Editing a nanobody against a RimP domain protein

The target was a bacterial ribosome maturation factor RimP N-terminal domain-containing protein.

Target sequence: MRINFKQKELIDELINTLIKKFPEVEFIDITESPEDSESLWINVTAPNDEDKEIELRAFASDKTTDILTDYGYHILVMPTRMRIPNCLLFGE

Starting nanobody, numbered sequentially along the chain: QLQLVESGGGLVQAGGSMRLSCAASRNIKYLISGWHRQAPGKQRELVAKIEDDDTDYADSVKGRFTISRDNTKNTVYLQMNSLKVEDTAVYYCAAGLFSGRFEYWGQGTQVTVSS

Backbone model:
Amino acid sequence: MRINFKQKELIDELINTLIKKFPEVEFIDITESPEDSESLWINVTAPNDEDKEIELRAFASDKTTDILTDYGYHILVMPTRMRIPNCLLFGE
Amino acid sequence: QLQLVESGGGLVQAGGSMRLSCAASRNIKYLISGWHRQAPGKQRELVAKIEDDDTDYADSVKGRFTISRDNTKNTVYLQMNSLKVEDTAVYYCAAGLFSGRFEYWGQGTQVTVSS
């Protein structure tokens, strides 16, 4: 699947808006939904606080629903809880 | 977070060849990948970039360097042929969503071309 310039603009704005509201969140990558190759997953780190993660999911869903309504692009924000690698534990 | 690690640099004779590799820790399929270089006393410059199958090169390396990407391995390559002393630089792998705005960078690998 290839993404066009408008999709890139919408994804960039979505990521920037998300990080502005949730500064602890970091971009990971963009992948295709395993069940629907026309759907894109914007993978980000989850906030540590469970209440913040709930707020993030609601905020992101509102934004991605607008993108679907306005442009027809199916985009999801997927928060992921990161495990601490052994090398990071020793490098602290 | 997306991490990029370069390898393959070193010392090479002028006229020789070298291949750089950049391993990404995450999926880079939907990003633009690029190689930049910075020679001593110079500003960092774009050498090559790739988006899907579209490639673009700095004039100074056209016909000598080839960028490629293997999305199944999340790896970007720079094949450098007919190397010149002026190709001596630290080479950086980079990635981003837009051309001209690379947000993720590796630590760099030294390439030294001796006459």
């Amino acid at each position: 699947m290839r993404i066009n310039f408008k999709q890139k603009e919408l994804i960039d704005e979505l990521i920037n808006t998300l990080i502005k509201k949730f500064p602890e969140v970091e971009f990971i990558d963009i992948t295709e939904s395993p069940e629907d190759s026309e759907s894109l997953w914007i993978n980000v780190t989850a906030p540590n606080d469970e209440d913040k993660e709930i707020e993030l999911r609601a905020f992101a869903s509102d934004k991605t629903t607008d993108i679907l309504t306005d442009y027809g692009y199916h985009i999801l924000v997927m928060p992921t809880r990161m495990r601490i690698p052994n090398c990071l534990l020793f490098g602290e | 977070q997306l991490q990029l690690v370069e390898s393959g640099g070193g010392l090479v004779q002028a006229g020789g060849s070298m291949r750089l590799s950049c391993a990404a820790s995450r999926n880079i399929k939907y990003l633009i990948s690029g190689w930049h270089r910075q020679a001593p006393g110079k500003q960092r410059e774009l050498v090559a970039k790739i988006e899907d199958d579209d490639t673009d090169y700095a004039d100074s390396v056209k016909g000598r360097f080839t960028i490629s990407r293997d999305n199944t391995k999340n790896t970007v390559y720079l094949q450098m042929n007919s190397l010149k002393v002026e190709d001596t630089a630290v080479y950086y792998c980079a990635a981003g969503l837009f051309s001209g705005r690379f947000e993720y960078w590796g630590q760099g690998t030294q390439v030294t071309v001796s006459s």

Every structure and every effect on binding described here was predicted by computer, and none was measured.

The first variant combined Tyr30Phe in the binder's CDR1 loop with Glu51Asp in CDR2. Tyr30 lay against target Met1, Ile3, Ile30, Glu32 and Leu40, hydrogen bonding to Met1 and Glu32, while Glu51 formed a salt bridge with target Lys8. The pair was expected to make little difference. Phe30 kept the packing without the hydrogen bonds and Asp51 kept the bridge, which probably preserved the essentials. The starting design remained the current lead.

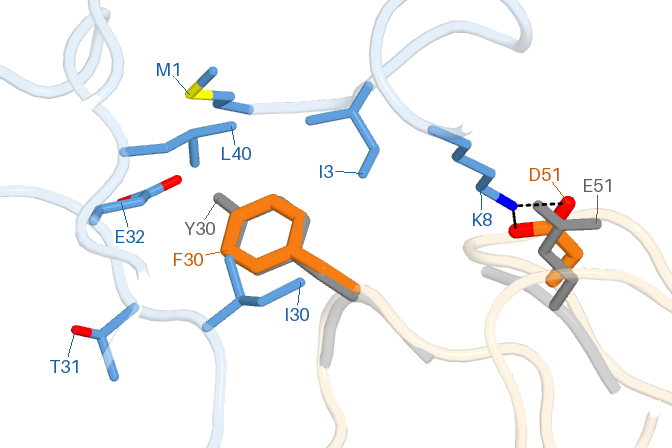
Tyr30Phe and Glu51Asp near target Met1, Lys8 and Glu32, with old side chains gray, new ones orange and target residues blue. Dashes in these pictures mark polar contacts in a single prediction; the text goes by what most predictions agree on, which may be fewer bonds.

Next, Tyr30Phe came with Leu31Phe and Ile32Thr in CDR1 and Gly96Ser in CDR3. Ile32 grazed target Lys8, while Leu31 and Gly96 had no regular partner. This set was expected to hurt badly, and no reliable binding position emerged. Residues with little direct contact may still have shaped the loops.

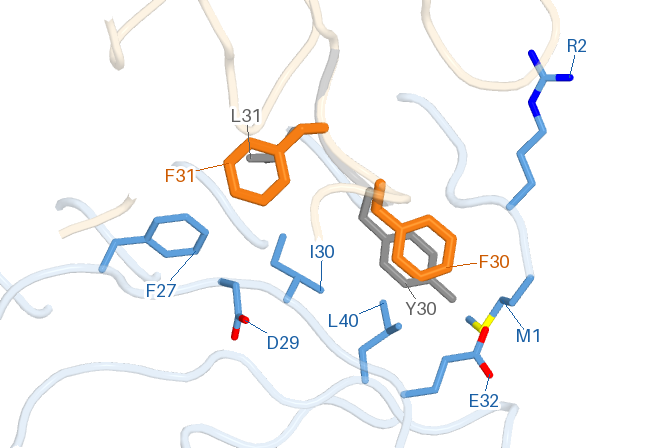
Tyr30Phe and Leu31Phe, overlaid on the earlier pose, near target Met1, Phe27 and Glu32.

Glu51Arg and Leu97Trp changed the partner of target Lys8 and a CDR3 leucine that touched target Asp12 and hydrogen bonded to Lys8 through its backbone. Together they were expected to hurt greatly, leaving the complex uncertain. Arginine may have repelled the lysine, or tryptophan may have been too large.

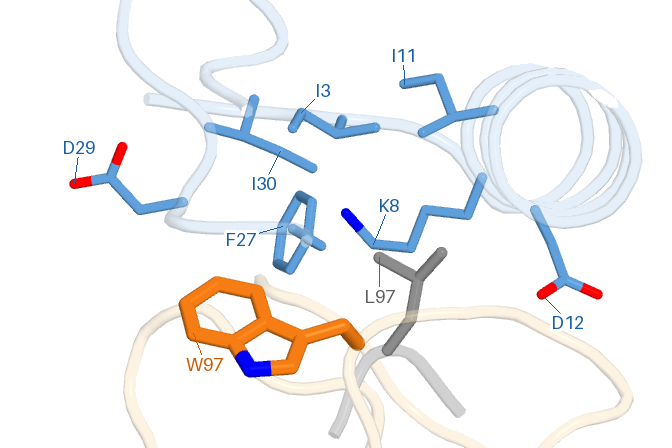
Leu97Trp among target Lys8, Ile11, Asp12 and Phe27.

Asn27Gly removed a CDR1 side chain that rested on target Asp29 and Thr31, at a position whose backbone hydrogen bonded to Asp29. The edit was expected to hurt. Glycine only brushed Asp29, suggesting that asparagine had held the loop against this target strand.

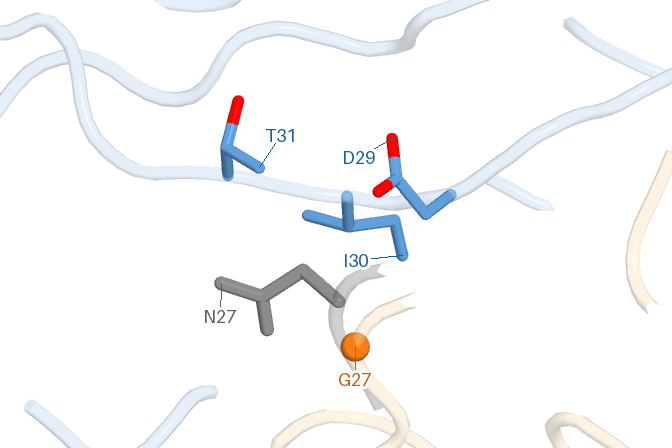
Asn27Gly beside target Asp29, Ile30 and Thr31.

Arg26Tyr, at a CDR1 position touching target Ile28 and Asp29, was paired with Glu51Asp opposite target Lys8. This variant was expected to help and became the current lead. Tyr26 kept the old contacts, reached target Arg83 and Pro85, and hydrogen bonded to the Arg83 backbone. Binder Ser25 gained hydrogen bonds to target Asn86, and Asp51 retained the salt bridge. The broad aromatic ring offered a plausible explanation, though neither edit was tested alone.

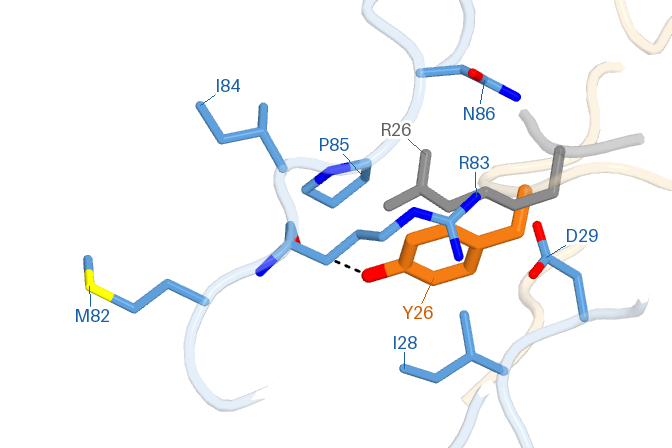
Arg26Tyr near target Ile28, Asp29, Arg83 and Pro85.

Tyr26Met and Lys29Ile then replaced that ring and a CDR1 lysine that formed a salt bridge with target Glu32. They were expected to hurt severely. The binder could not be placed with confidence, perhaps because it had lost aromatic packing, a charge pair or both.

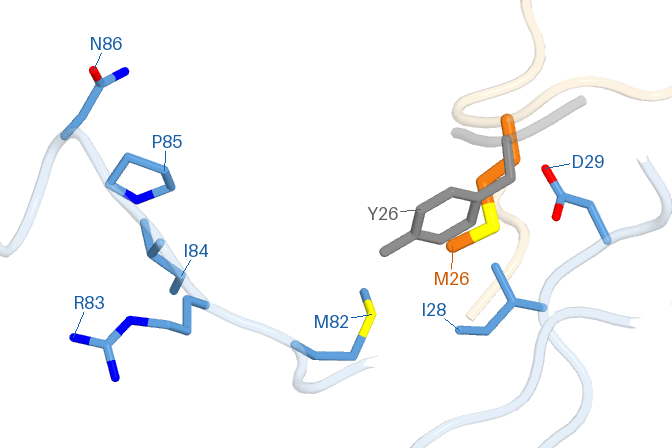
Tyr26Met near target Ile28, Asp29, Arg83 and Pro85.

Asp52Tyr altered a CDR2 residue that lay against target Arg2 in a salt bridge. Predicted binding was about the same, and the edit was not kept. Tyr52 still touched Arg2 and hydrogen bonded to the backbone of target Ile3, while binder Asp54 took over the bridge. Binder Ser25 lost its bonds to target Asn86, so gains and losses may have cancelled.

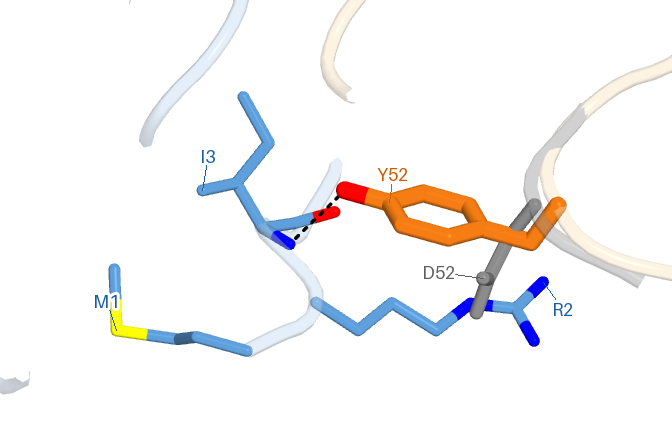
Asp52Tyr beside target Met1, Arg2 and Ile3.

Tyr26Ala and Lys29Gly trimmed away the ring on target Ile28 and Asp29 and the charge facing target Glu32. The combination was expected to hurt a great deal and gave no dependable complex. Such small residues probably could not reach the old partners.

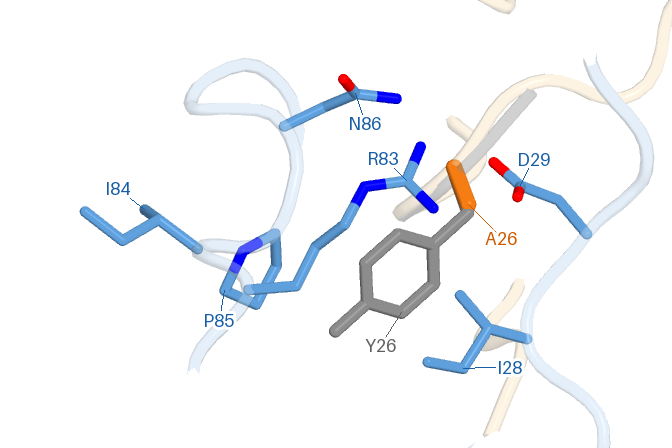
Tyr26Ala, overlaid on the earlier pose, near target Ile28, Asp29 and Pro85.

Leu97Tyr changed only the leucine resting on target Asp12. It was expected to hurt sharply, and the binder's placement became uncertain. A rigid, bulkier ring probably fitted poorly against the target helix.

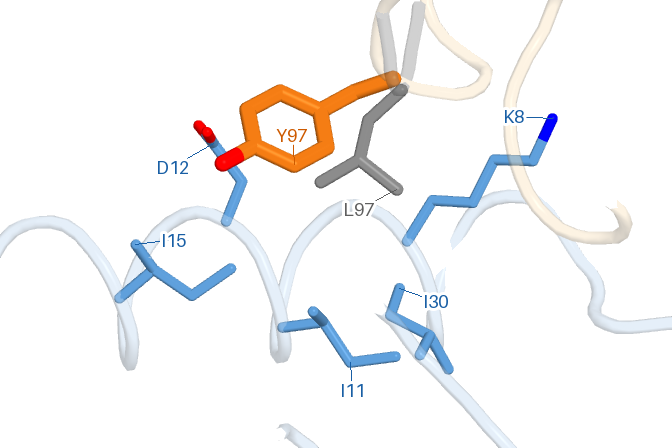
Leu97Tyr, overlaid on the earlier pose, near target Ile11, Asp12 and Ile15.

Another variant carried Tyr30Ser, Ile32Asn, Asp51Pro and Leu97Phe. Tyr30 had covered the patch around target Ile3, Ile32 and Asp51 had faced target Lys8, and Leu97 had touched target Asp12. These edits were expected to hurt heavily, with no clear binding position. Lost packing, a lost salt bridge and another ring at position 97 were all possible causes.

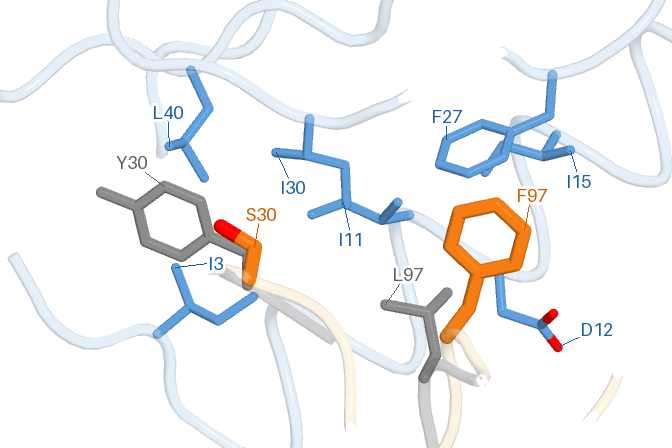
Tyr30Ser and Leu97Phe, overlaid on the earlier pose, near target Ile3, Asp12 and Leu40.

Ile32Val shortened the binder residue that grazed target Lys8. This edit was expected to help, and it joined the current lead. Valine still made only glancing contact, while hydrogen bonding from binder Ser25 and Tyr26 diminished, so the contacts did not explain the gain.

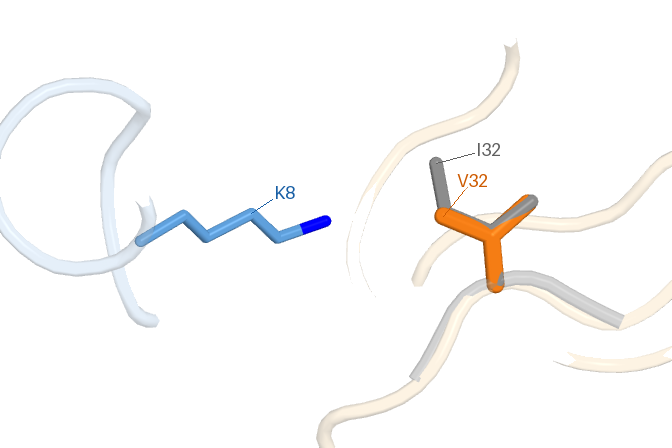
Ile32Val beside target Lys8.

Tyr26Glu put an acid in place of the ring lying on target Ile28, Asp29, Arg83 and Pro85. On its own it was expected to hurt greatly, and no convincing complex formed. Glutamate probably offered less packing surface and was repelled by Asp29.

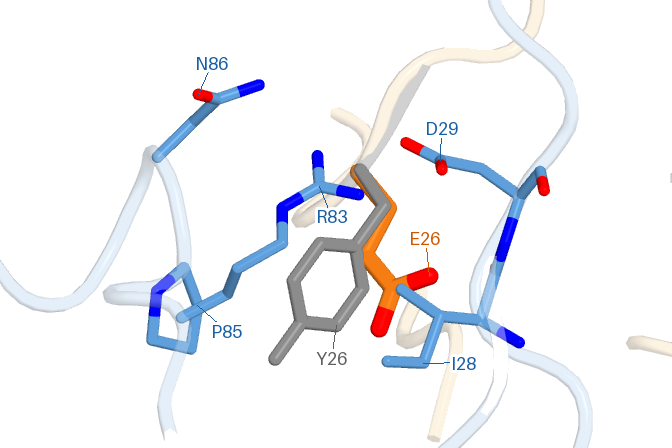
Tyr26Glu, overlaid on the earlier pose, near target Ile28, Asp29 and Arg83.

Tyr26Asp, Tyr30Arg, Asp52Trp and Leu97Asn replaced residues whose target partners included Asp29, Ile3, Arg2 and Ile11, respectively. The set was expected to hurt badly. The binder had no settled position, plausibly because charged or polar groups had replaced much of its hydrophobic surface.

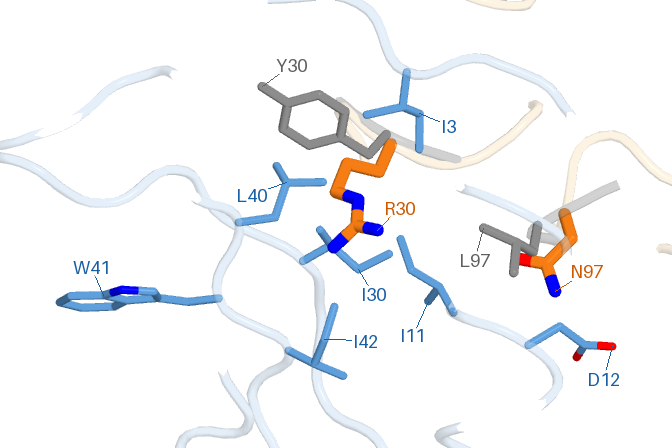
Tyr30Arg and Leu97Asn, overlaid on the earlier pose, near target Ile3, Ile11 and Leu40.

Ser33Met in CDR1 came with Ser99Leu, Phe102Pro and Glu103Arg in CDR3. Glu103 sat near the like charge of target Asp12, and the others had no lasting contact. This variant was expected to help and became the current lead.

The binder shifted, with Leu99 lying against target Glu9 and Asp12 and hydrogen bonding to Asp12 through its backbone. Arg103 skimmed target Ile15 and Asn16, while Met33 and Pro102 found no steady partner. Binder Val5 and Ser25 now met target Phe90, and binder Leu31 met target Phe27, although some contacts elsewhere were lost. Added packing and relief of charge repulsion were both plausible, but no single edit could be credited.

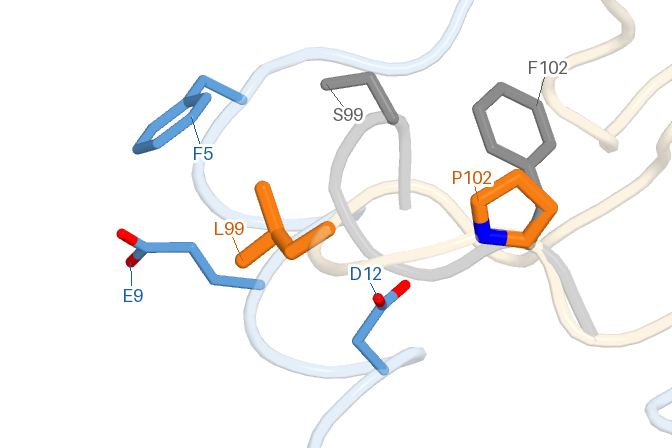
Ser99Leu and Phe102Pro near target Phe5, Glu9 and Asp12, with the old binder overlaid on the new pose.

Arg103Trp replaced the arginine skimming target Ile15 and Asn16. It was expected to hurt severely. Tryptophan did hydrogen bond to target Asp12 and press against Asp12, Ile15 and Phe27, but the contacts with target Phe90 disappeared, as did the bond from binder Tyr30 to target Met1. Accommodating the large ring may have disturbed the wider fit.

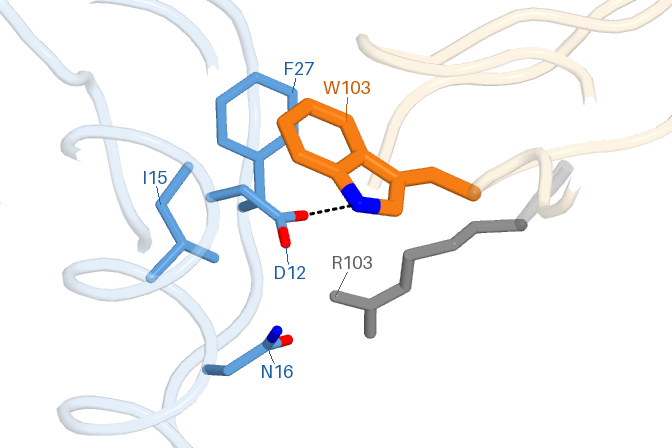
Arg103Trp among target Asp12, Ile15, Asn16 and Phe27.

Leu31Asp, Asp51Tyr, Phe98Lys and Tyr104Trp were tried together. Leu31 and Tyr104 touched target Phe27, Asp51 paired with target Lys8, and Phe98 in CDR3 nestled among target Ile3, Lys8, Ile11 and Asp12. The variant was expected to hurt greatly and could not be reliably positioned. Charges at hydrophobic sites and the missing salt bridge were likely contributors.

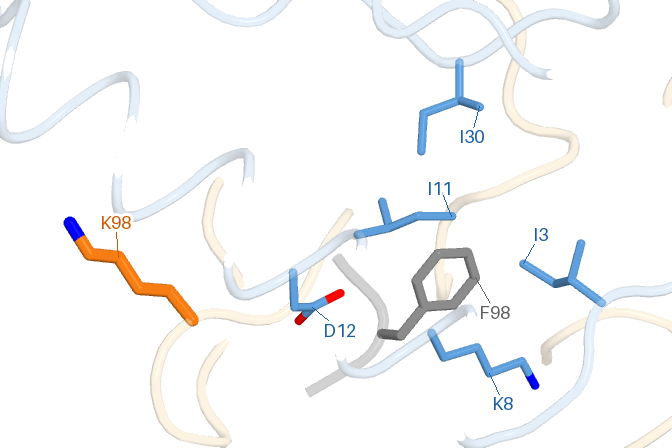
Phe98Lys, overlaid on the earlier pose, near target Ile3, Lys8, Ile11 and Asp12.

Tyr26Arg and Asp51Glu restored the starting residues opposite target Ile28 and Lys8, alongside Tyr30Phe near target Met1 and Leu99Thr near target Glu9 and Asp12. This mixture was expected to hurt heavily. The binder shifted and lost touch with target Phe90, although Glu51 kept the bridge and Thr99 hydrogen bonded to Asp12. Arg26 touched only Ile28, and Phe30 lacked tyrosine's hydrogen bonds. New polar contacts apparently did not offset the losses.

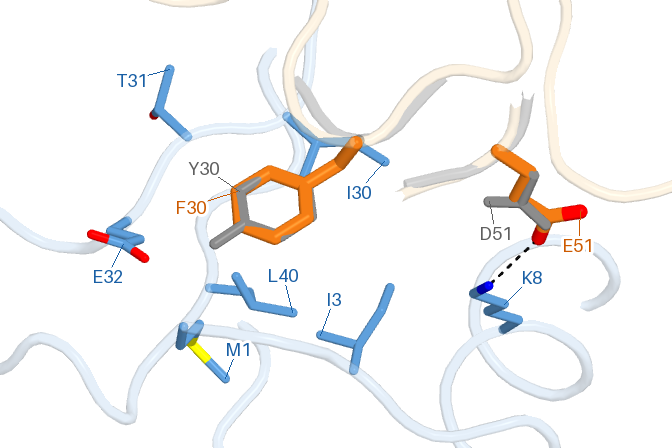
Tyr30Phe and Asp51Glu near target Met1, Ile3, Lys8 and Glu32.

Tyr26Arg and Asp51Glu were also combined with Leu99Val, at the contact with target Glu9 and Asp12, and Gly100Ser, at a position without a steady partner. These edits were expected to hurt badly. Arg26 and Glu51 kept their predecessors' partners, but the binder moved and neither Val99 nor Ser100 held a contact. Binder Leu97 lost target Ile15 and Phe27, suggesting a poorer fit for CDR3.

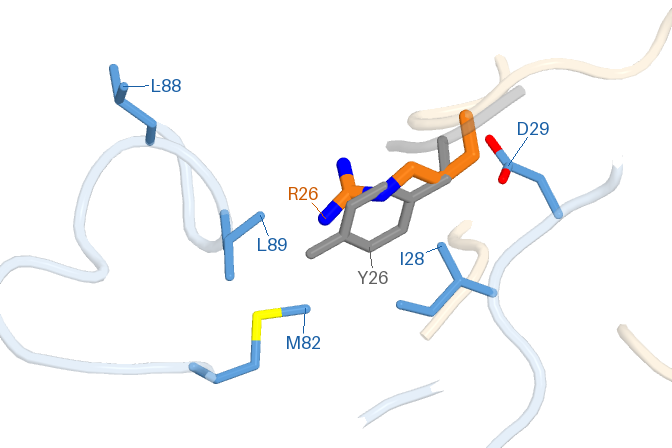
Tyr26Arg near target Ile28, Asp29 and Met82.

Tyr26Lys, Asn27His, Tyr30Arg and Phe98His changed the CDR1 residues lining the target strand from Ile28 to Glu32 and the CDR3 ring beside target Ile11. They were expected to hurt severely, and no trustworthy complex appeared. Exchanging hydrophobic rings for more polar side chains probably undermined the packing.

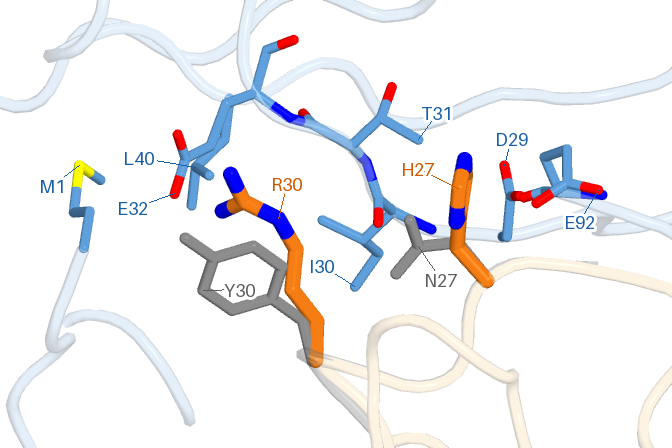
Tyr30Arg and Asn27His, overlaid on the earlier pose, near target Met1, Asp29, Thr31 and Glu32.

The best design overall carried Arg26Tyr, Ile32Val, Ser33Met, Glu51Asp, Ser99Leu, Phe102Pro and Glu103Arg, which together were expected to help greatly compared with the start.

Final sequence: QLQLVESGGGLVQAGGSMRLSCAASYNIKYLVMGWHRQAPGKQRELVAKIDDDDTDYADSVKGRFTISRDNTKNTVYLQMNSLKVEDTAVYYCAAGLFLGRPRYWGQGTQVTVSS

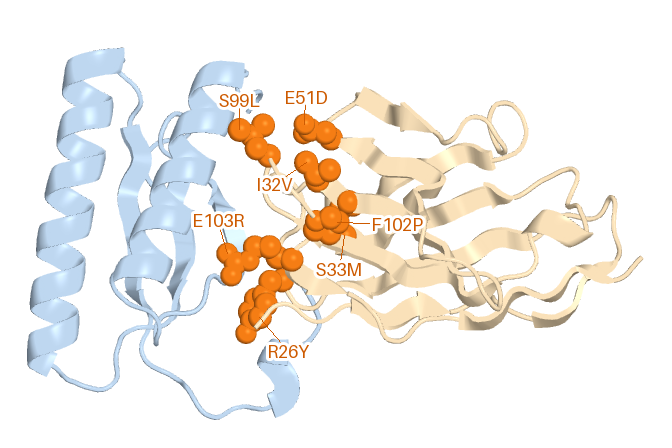
The final complex, with the target pale blue, the binder pale orange and side chains that differ from the start as orange spheres.

The predictions favored a binder that laid CDR1 along the target strand and CDR3 against the neighboring helix. In CDR1, that meant Tyr26 on target Ile28 and Asp29, Asn27 on target Asp29 and Thr31, a positive Lys29 opposite target Glu32, and an aromatic ring at position 30 over the hydrophobic patch around target Ile3. Valine was preferred to isoleucine at binder position 32, and either acid at position 51 could pair with target Lys8. The favored CDR3 set hydrophobic Leu97, Phe98 and Leu99 against the helix, with Tyr104 on target Phe27 and no acid at position 103.

Single edits gave the clearest predictions of what to avoid in the binder: glutamate at 26, glycine at 27, tyrosine at 97 and tryptophan at 103. Variants that removed the salt bridges at 29 or 51, or put charges in place of the rings at 30 or 98, were also disfavored, though those edits always came with others.